# A nanobody against a BrnT family toxin from Luteibacter

Target, a BrnT family toxin from Luteibacter: MAIHFEWDETKALANKAKHGVSFRSALAVFLDAHALDRHDKGDHTEDRFVTLGLVQGYLLVVVYTLRHDAVRLISAREATRHEAIPYWKHRSIHARP

Starting nanobody: DVQLVESGGGLVQPGGSLRLSCAASESSPPAPARAWYRQGPGEQRELVAVIMFMDWMVYADSVKGRFTISRDNAKNMVYLLMSNLRPEDTAVYYCNRRGHQPWGQGTQVTVSS

Computed backbone of the complex, before any changes:
């Protein structure tokens, strides 16, 4: 079964203007087995999730929701230095050399 | 954070099979991914398999074709079906959400002739 990705094109353009990250390029975050994940409890009407992962040498923070048969992107940006610390710590401990 | 409980380990001959189980405690928050890790004697803990939303799965090269990760959302369970086991698969196996603490006690798998 193929995963369907979707987003609001107006929000994607705003995200690119603000953060320099296209939603299409951000999709590769889900290919990083060493990505970190969390649930974002701030929106009670719809669960939001955050995945922090490496895309072509850039560490990205991607916020999304899960729909019936799709992953809907909300925002994508480069991780801060503080956010990068736990990613590289986890990867150095759990990746095979 | 919520601790996950691993079970189903044991002693098995090379070529054998085992199914490990990962139970979340009640009231566990939803997670977009769950992962199995293992730690062999004298080794660092390594990632083995990840199951993500809509059953997207990623495996370490050393277990591809032999291990299958799966989930039962109604029971809040994640499984690792291990087939064609080798002595090199001997390890304590852990289940966790990626980047979360604490770790459980794990479940020992021993593959020995």
């Amino acid at each position: 079964m193929a995963i369907h990705f979707e987003w609001d094109e107006t929000k994607a353009l705003a995200n690119k203007a603000k953060h320099g990250v296209s939603f299409r390029s951000a999709l590769a975050v889900f290919l990083d087995a060493h990505a970190l994940d969390r649930h974002d409890k701030g929106d009670h009407t719809e669960d939001r999730f955050v995945t922090l992962g490496l895309v072509q040498g850039y560490l990205l923070v991607v916020v999304y929701t899960l729909r019936h048969d799709a992953v809907r992107l909300i925002s994508a940006r480069e991780a801060t230095r503080h956010e990068a610390i736990p990613y590289w710590k986890h990867r150095s401990i759990h990746a095979r050399p | 954070d919520v601790q996950l409980v691993e079970s189903g380990g044991g002693l098995v001959q090379p070529g054998g099979s085992l199914r490990l189980s990962c139970a979340a405690s009640e009231s566990s928050p939803p997670a977009p991914a769950r992962a199995w890790y293992r730690q062999g004697p004298g080794e660092q803990r390594e990632l083995v398999a990840v199951i993500m939303f809509m059953d997207w799965m990623v495996y370490a090269d050393s277990v591809k074709g032999r291990f299958t990760i799966s989930r039962d959302n109604a029971k809040n369970m994640v499984y690792l079906l291990m087939s064609n086991l080798r002595p090199e698969d001997t390890a304590v196996y852990y289940c966790n959400r990626r980047g979360h603490q604490p770790w459980g006690q794990g479940t020992q798998v021993t593959v020995s002739s």

Every effect on binding described here is a computed judgement, drawn from how a structure prediction model rated the interface, and the structures are predictions too. Residue numbers simply count along each chain as shown.

## P32Y/M52Y

The first design joined P32Y in CDR1 to M52Y in CDR2. Its predicted affinity was far lower than the starting design's, so the start remained the best design so far. In the start, the binder's P32 packed against D37 and F49, on two of the target's strands, while M52 only grazed F30 on a target helix. With two tyrosines in place, the model no longer offered a binding pose it trusted. That left no new contacts to read, and the two mutations couldn't be told apart.

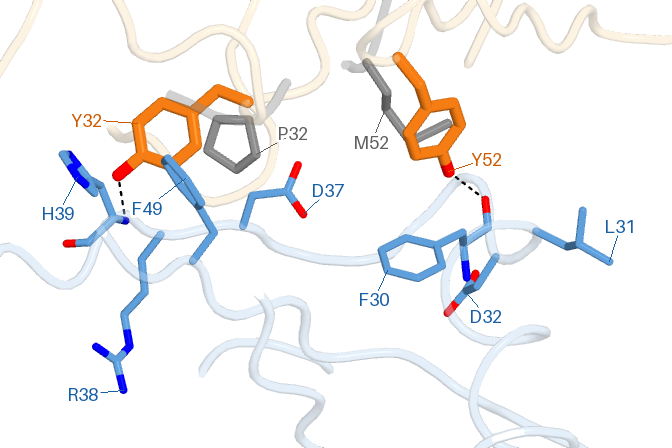
Close-up of P32Y and M52Y, with the old side chains in gray, the new ones in orange and the target's residues, including F30, D37 and F49, in blue. Only one of the repeated predictions is pictured each time, with dashes for its possible hydrogen bonds; only those that persist from model to model count as bonds in the text.

## M52Y/F53I/W56F

Next came three CDR2 mutations on the starting design: M52Y, F53I and W56F. In the prediction this one also came out far behind, and the start was kept. The binder's F53 had been sitting in a greasy patch made by the target's F30, Y64, L66 and V71, and W56 had covered I3 and L31. Isoleucine is smaller than phenylalanine, and phenylalanine smaller than tryptophan, but again no dependable pose emerged. The contacts couldn't say which of the three did the harm.

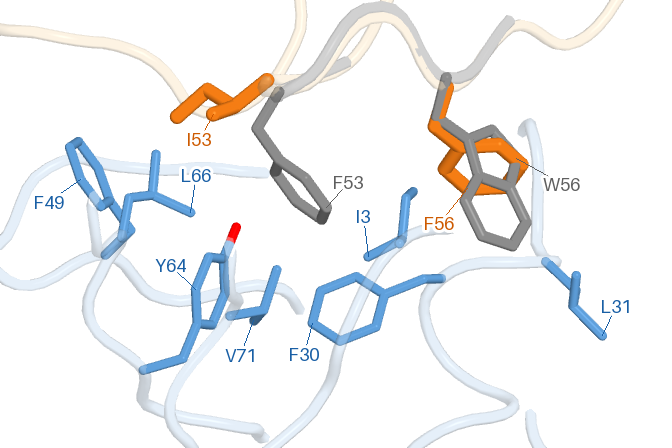
Close-up of F53I and W56F, the variant laid onto the earlier design's pose, with the target's I3, F30, L31, Y64, L66 and V71.

## P30S/M54F/W56F

This design, still built on the start, carried P30S in CDR1 with M54F and W56F in CDR2. It scored above the start in predicted affinity and became the best design so far, so all three mutations were carried forward. S30 merely brushed the target's H39 and F49, where P30 had packed on them. F54 covered the same residues as M54 had: I3, D69, A70 and V71. F56 kept I3 and L31 and added F30. Nearby, the binder's M52 now packed on F30, and F53 reached F5. A likely reason is that phenylalanine's flat, greasy ring suits this hydrophobic part of the target, though the three mutations were never separated.

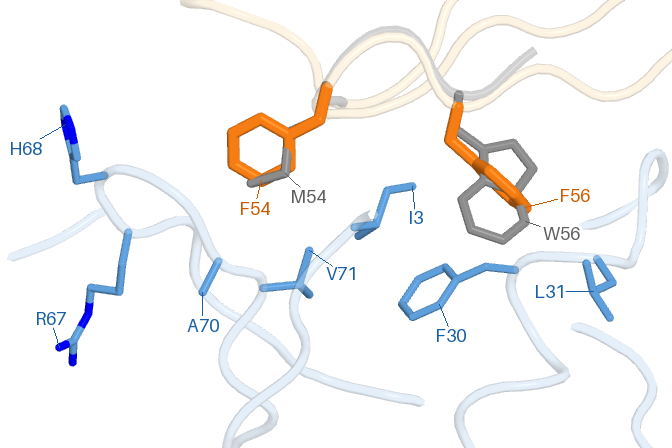
Close-up of M54F and W56F, with the target's I3, F30, L31, A70 and V71.

## P32V/F53Y/G99P

On that new background, the next design combined P32V in CDR1, F53Y in CDR2 and G99P in CDR3. Predicted affinity fell a long way, and the best design so far stood. Before the change, P32 packed on the target's F49, F53 touched I3, F5, F30, Y64, L66 and V71, and G99 lay lightly against L36 and H90. Afterwards the model had no pose it could stand behind. Proline is much stiffer than glycine, so it may have disturbed the CDR3 loop, but that is only a guess with three mutations in play.

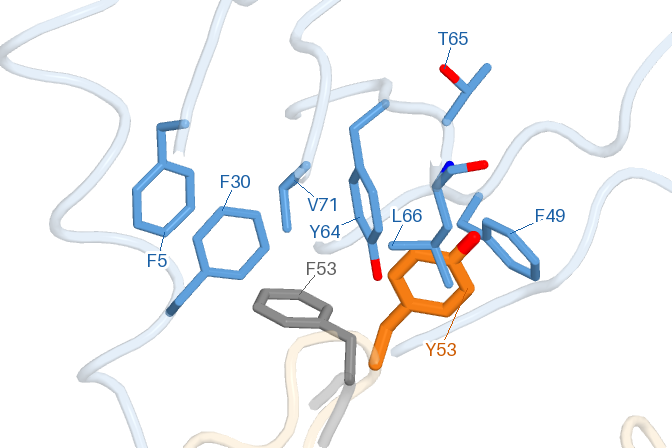
Close-up of F53Y, the variant laid onto the earlier design's pose, with the target's F5, F30, Y64, L66 and V71.

## P29N/S30T/H100Q

Here two neighbors in CDR1 changed, P29N and S30T, along with H100Q in CDR3. The design scored below the best so far in the prediction, a plain loss rather than a collapse, and nothing was carried forward. P29 had packed on the target's H39, and N29 held no steady contact. T30 still touched F49 lightly. Q100 kept its predecessor's side-chain hydrogen bond to the backbone of D37, so that link wasn't what went missing. In CDR2, M52 came off F30 and F53 came off F5. The lost packing at position 29 may have contributed.

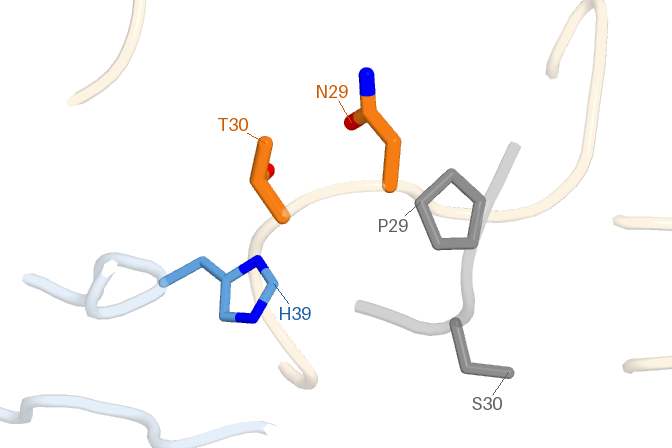
Close-up of S30T and P29N, the old binder laid onto the new pose, with the target's H39.

## P29L/A33V

Two more CDR1 mutations followed, P29L and A33V. The prediction put this design far below the best so far, which stayed as it was. L29, like N29 before it, lost the steady contact with the target's H39. V33, on the other hand, packed on D37, which A33 had only brushed, and P32 picked up L66. F56 let go of F30. So one contact was gained exactly where a residue had changed, and the predicted affinity still dropped. One possible reason is that valine is greasy and has nothing polar to offer a charged aspartate.

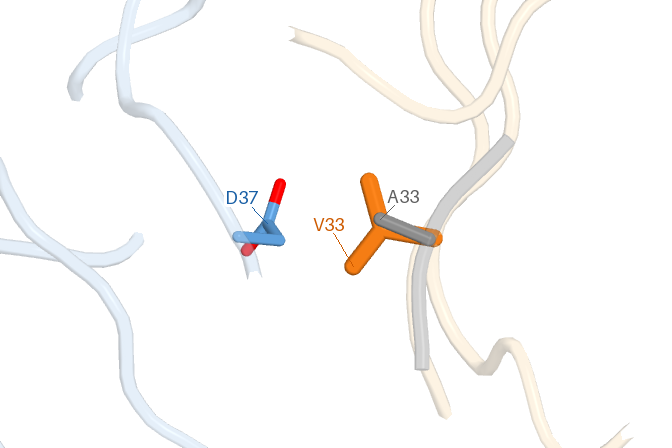
Close-up of A33V, with the target's D37.

## P32V/G99R

P32V returned, this time with G99R in CDR3. Predicted affinity was again far lower, and the best design so far was unchanged. V32 lost its steady hold on the target's F49, and R99 did little more than touch D37. The whole pose shifted: F53 left I3 and F5, and framework residue L47 lost its backbone-to-backbone hydrogen bond with H94. In exchange, F54 packed on F30, H100 on K89 and W103 on H90. Arginine is far bulkier than glycine, and making room for it may have moved the binder.

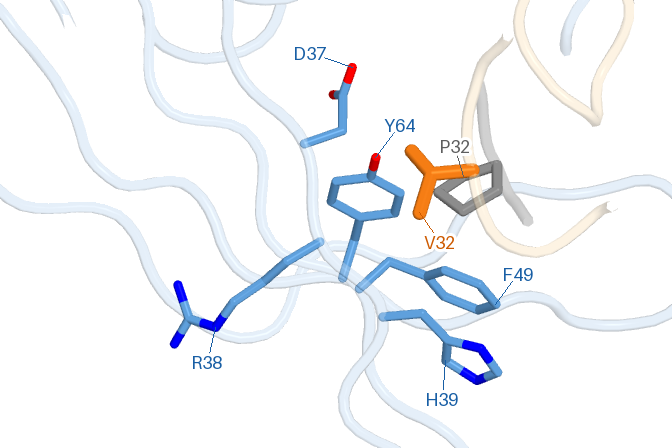
Close-up of P32V, with the target's D37, R38, H39, F49 and Y64.

## P29I/F53L

The next design paired P29I in CDR1 with F53L in CDR2. It came out far behind in the prediction, and neither mutation was kept. I29 swapped the packing on the target's H39 for a faint touch on F49. L53 held on to F30 and V71 but gave up I3, F5, Y64 and L66. Around it, M52 lost F30, and F56 lost both I3 and F30. Leucine is smaller than phenylalanine and has no ring, so it probably filled less of the patch in this background.

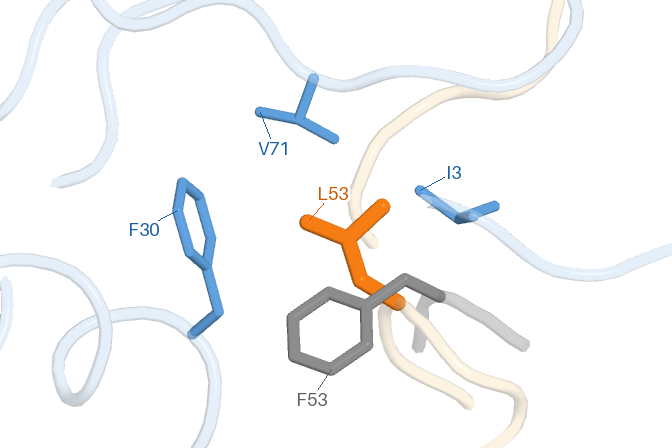
Close-up of F53L, the old binder laid onto the new pose, with the target's I3, F30 and V71.

## P32L/F53W/F56Y

Now three mutations to larger side chains: P32L in CDR1, with F53W and F56Y in CDR2. Predicted affinity was far lower, and the best design so far held its place. L32 actually touched more of the target than P32 had, packing on D37, R38, H39 and F49. W53 kept only Y64 and V71, and Y56 kept only L31, losing I3 and F30. F54 gained F30 but dropped D69 and A70. Tryptophan may simply have been too large for the space F53 had filled. Whatever L32 added didn't make up the difference.

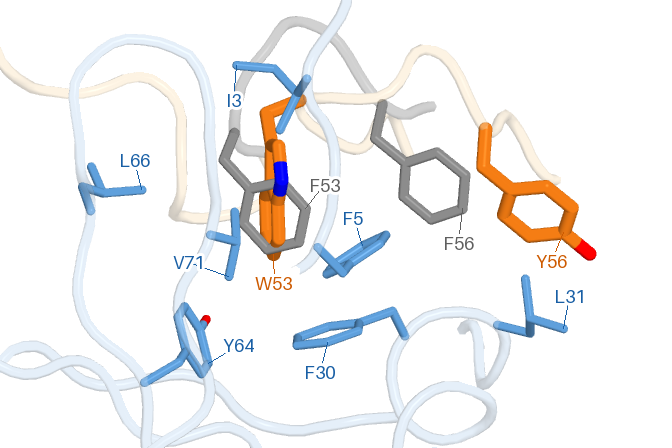
Close-up of F53W and F56Y, with the target's I3, F5, F30, L31, Y64, L66 and V71.

## A33N/R98L/H100Q

This design held A33N in CDR1 and two CDR3 mutations, R98L and H100Q. It scored far below the best so far in predicted affinity, and the model found no pose to trust. R98 had been one of the busiest residues in the interface. It formed a salt bridge with the target's D37, its side chain hydrogen-bonded to the backbone of D32, A33 and A35, and its own backbone bonded to that of D37. Leucine has no charge to set against D37, which is the likeliest weak point, though the trio can't be pulled apart.

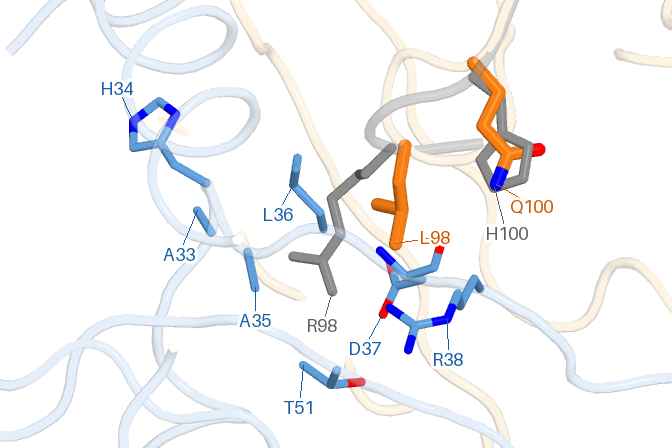
Close-up of R98L and H100Q, the variant laid onto the earlier design's pose, with the target's A33, A35 and D37.

## P32G/F53Y

F53Y came back, now beside P32G. The design fell behind the best so far in the prediction, though less steeply than many before it, and the best design was retained. G32 had no steady contact with the target, where P32 had packed on F49. Y53 kept L66 alone out of the six residues F53 had covered. F54 moved a little, gaining F30 and losing D69 and A70. Tyrosine's hydroxyl may be costly to bury among greasy residues, which would suit the shrunken contact at position 53.

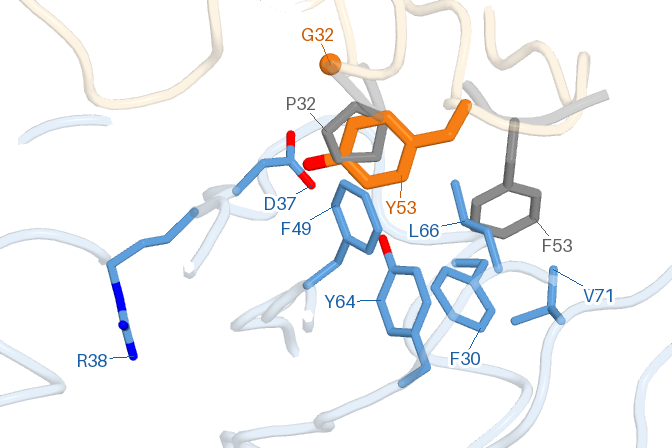
Close-up of F53Y and P32G, with the target's F30, F49, Y64, L66 and V71.

## P29F/P32Y

Both CDR1 prolines changed together in this one, P29F and P32Y. Predicted affinity was far lower, so both prolines stayed in the best design so far. F29 made no steady contact, and Y32 packed on the target's H39 instead of F49. The pose shifted, too. V50 reached A33, F53 moved onto F49 and away from I3 and F5, F54 picked up F5, and the framework's Y37 no longer packed on H90. Two large rings in place of two compact prolines may have pushed the loop out of position.

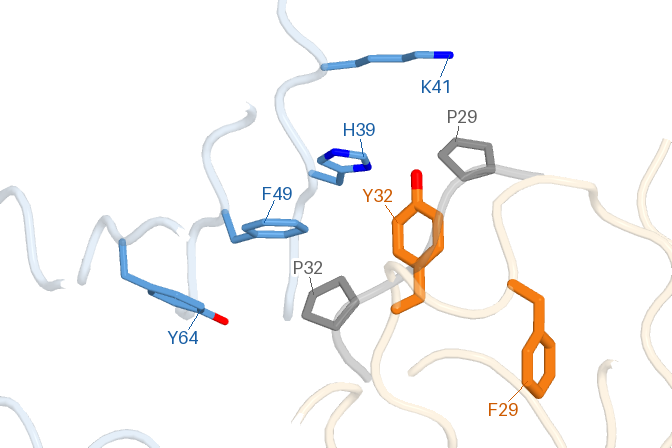
Close-up of P32Y and P29F, with the target's H39, K41, F49 and Y64.

## M52Y/D55G

M52Y appeared again in CDR2, this time with D55G, on the background that already held S30, F54 and F56. This design came out ahead in the prediction and became the new best, so Y52 and G55 were carried forward. Y52 kept M52's packing on the target's F30 and added a side-chain hydrogen bond to F30's backbone. Position 55 had no steady contact before or after. F53 gave up I3, F5 and F30, while F54 took on F30, V58 reached L31 and R98 reached L36. Tyrosine's mix of ring and hydroxyl plausibly helped, although G55's share is unknown. The same Y52 had been in two failed designs on the starting background, so its surroundings, or its partners, mattered.

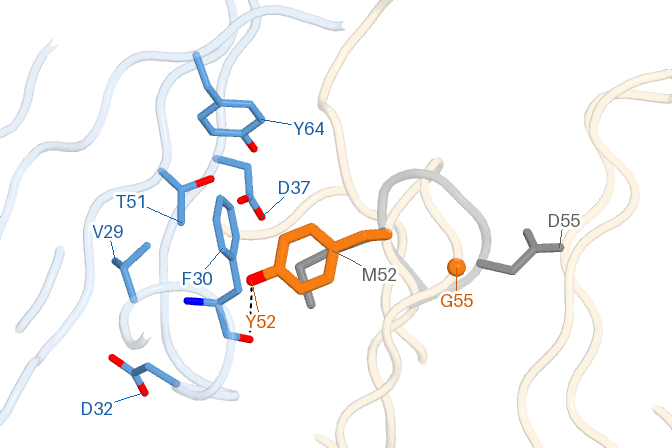
Close-up of M52Y and D55G, with the target's V29, F30, D32, D37, T51 and Y64.

## A33N/F53I

Two mutations seen earlier now met on the newest background: A33N in CDR1 and F53I in CDR2. Predicted affinity was higher again, and N33 and I53 joined the best design so far. A33 had barely touched the target's D37. N33 packed on it and formed hydrogen bonds to D37 and Y64. I53 held the same two residues as F53 had by then, F49 and L66. Framework residue Q44 gained I93, while P32 lost D37 and Y64 and R98 lost L36. Asparagine's polar side chain is a natural partner for an aspartate, which may account for the gain, but I53 came along with it.

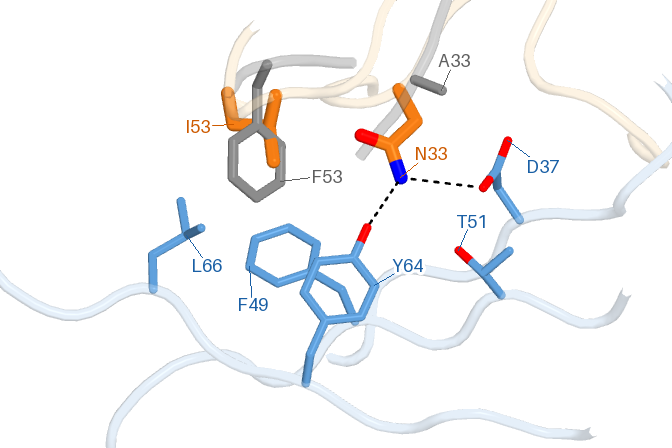
Close-up of F53I and A33N, with the target's D37, F49, T51, Y64 and L66.

## N33M/F56A

The next design put N33M in CDR1 together with F56A in CDR2. It scored below the best so far in predicted affinity, and both changes were dropped. M33 still packed on the target's D37 but lost the hydrogen bonds to D37 and Y64. A56 had no steady contact, where F56 had covered I3, F30 and L31. Y52 turned from F30's backbone to a hydrogen bond with D37, R45 stopped packing on H94, and I53 left F49. Alanine is probably too small to cover what the phenylalanine had covered.

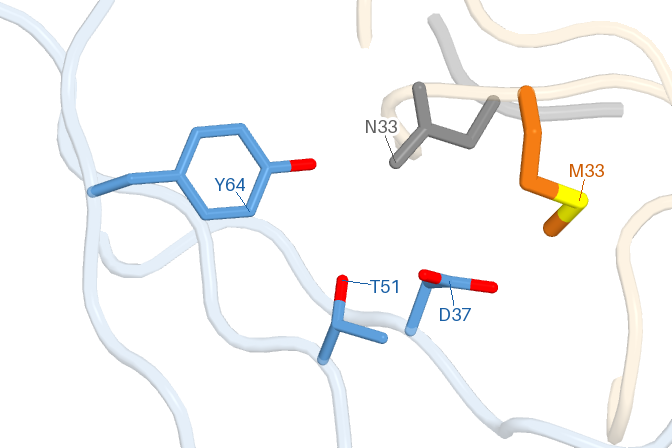
Close-up of N33M, with the target's D37, T51 and Y64.

## F54S/R98M

F54S in CDR2 was then combined with R98M in CDR3. The prediction dropped this design far below the best so far, with no pose the model would back. By this stage F54 was the center of the greasy contact, packing on the target's I3, F5, F30, Y64, L66 and V71. R98 still held its salt bridge with D37 and its hydrogen bonds around the loop before it. Methionine, like leucine earlier, carries no charge to answer D37. Serine's part in the loss can't be separated out.

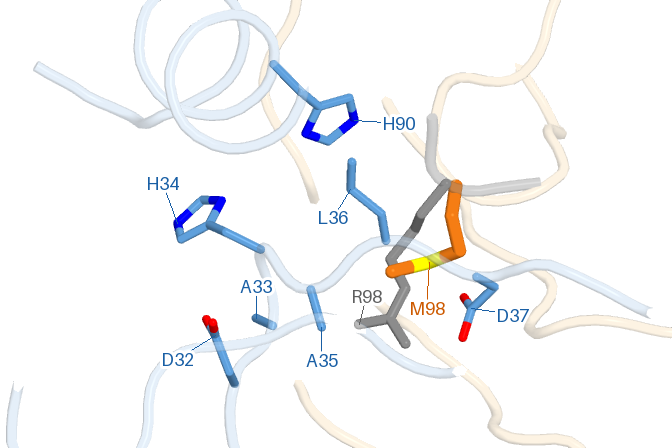
Close-up of R98M, the variant laid onto the earlier design's pose, with the target's D32, A33, A35 and D37.

## S30R/Y52F/V58K

This design had S30R in CDR1 with Y52F and V58K in CDR2. Its predicted affinity was far lower, and the best design so far was left untouched. R30 only grazed the target's F49. F52 packed on F30 and L31 but lost the hydrogen bond to F30's backbone. K58 gained a side-chain hydrogen bond to the backbone of L31 and kept A33, yet no longer packed on L31. I53 came off F49, and F54 came off Y64. Phenylalanine lacks tyrosine's hydroxyl, which explains the lost bond at 52, if not necessarily the whole drop.

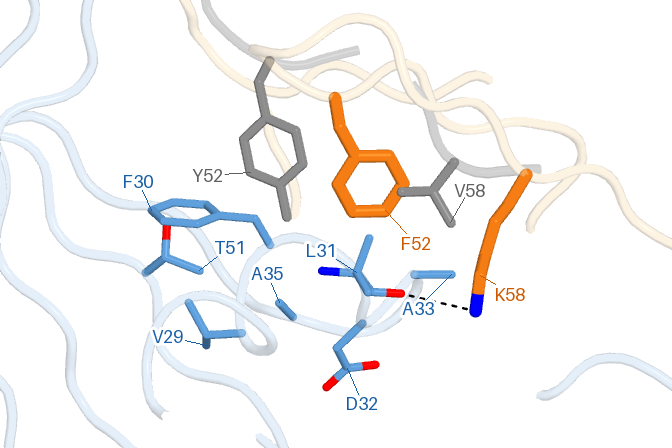
Close-up of Y52F and V58K, with the target's F30, L31 and A33.

## The best design overall

That was the last trial. The best design overall was the one that brought in A33N/F53I. It differs from the start by P30S, A33N, M52Y, F53I, M54F, D55G and W56F, and its predicted affinity is far higher than the start's.

Final design: DVQLVESGGGLVQPGGSLRLSCAASESSPSAPNRAWYRQGPGEQRELVAVIYIFGFMVYADSVKGRFTISRDNAKNMVYLLMSNLRPEDTAVYYCNRRGHQPWGQGTQVTVSS

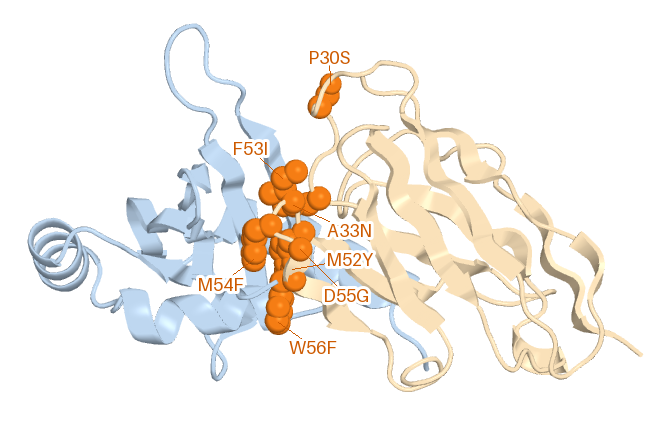
The whole final complex, with the target in pale blue, the binder in pale orange and the side chains that differ from the start as orange spheres.

## What this target wants from a binder

The predictions favor a greasy center with polar anchors around it. In CDR2, aromatic side chains at 54 and 56 cover the target's I3, F30 and L31, and F54 reaches on to F5, Y64, L66 and V71. Serine at 54, and tyrosine or alanine at 56, all appeared in designs that fell behind. Position 52 favors tyrosine, which adds a hydrogen bond to its ring, but only once the surroundings suited it. Position 53 depends on context too: isoleucine failed early and was accepted later, while tyrosine, leucine and tryptophan never featured in a gain.

The target's D37 calls for charge and polarity. R98 is the clearest anchor, and both uncharged replacements, each with partners, cost the model its pose. N33 adds hydrogen bonds to D37 and Y64, where valine and methionine offered only packing. H100 also bonds to D37's backbone. Glutamine could keep that bond, but neither design carrying it moved ahead.

In CDR1, prolines 29 and 32 are best left alone: every replacement tried, small or large, came in a design that lost, always with company. The same caution covers glycine 99. The framework helps as well, with E46 forming a salt bridge to the target's R96, and Y37, R45 and L47 bonding to H90 and H94. One blemish remains, since the binder's R38 sits near R96 with the same charge.

Finally, extra contacts alone didn't predict success. L32 and V33 both touched more of the target, in designs that still fell far behind. What the predictions favor is a side chain whose chemistry matches its neighbors, tested in the background where it will be used.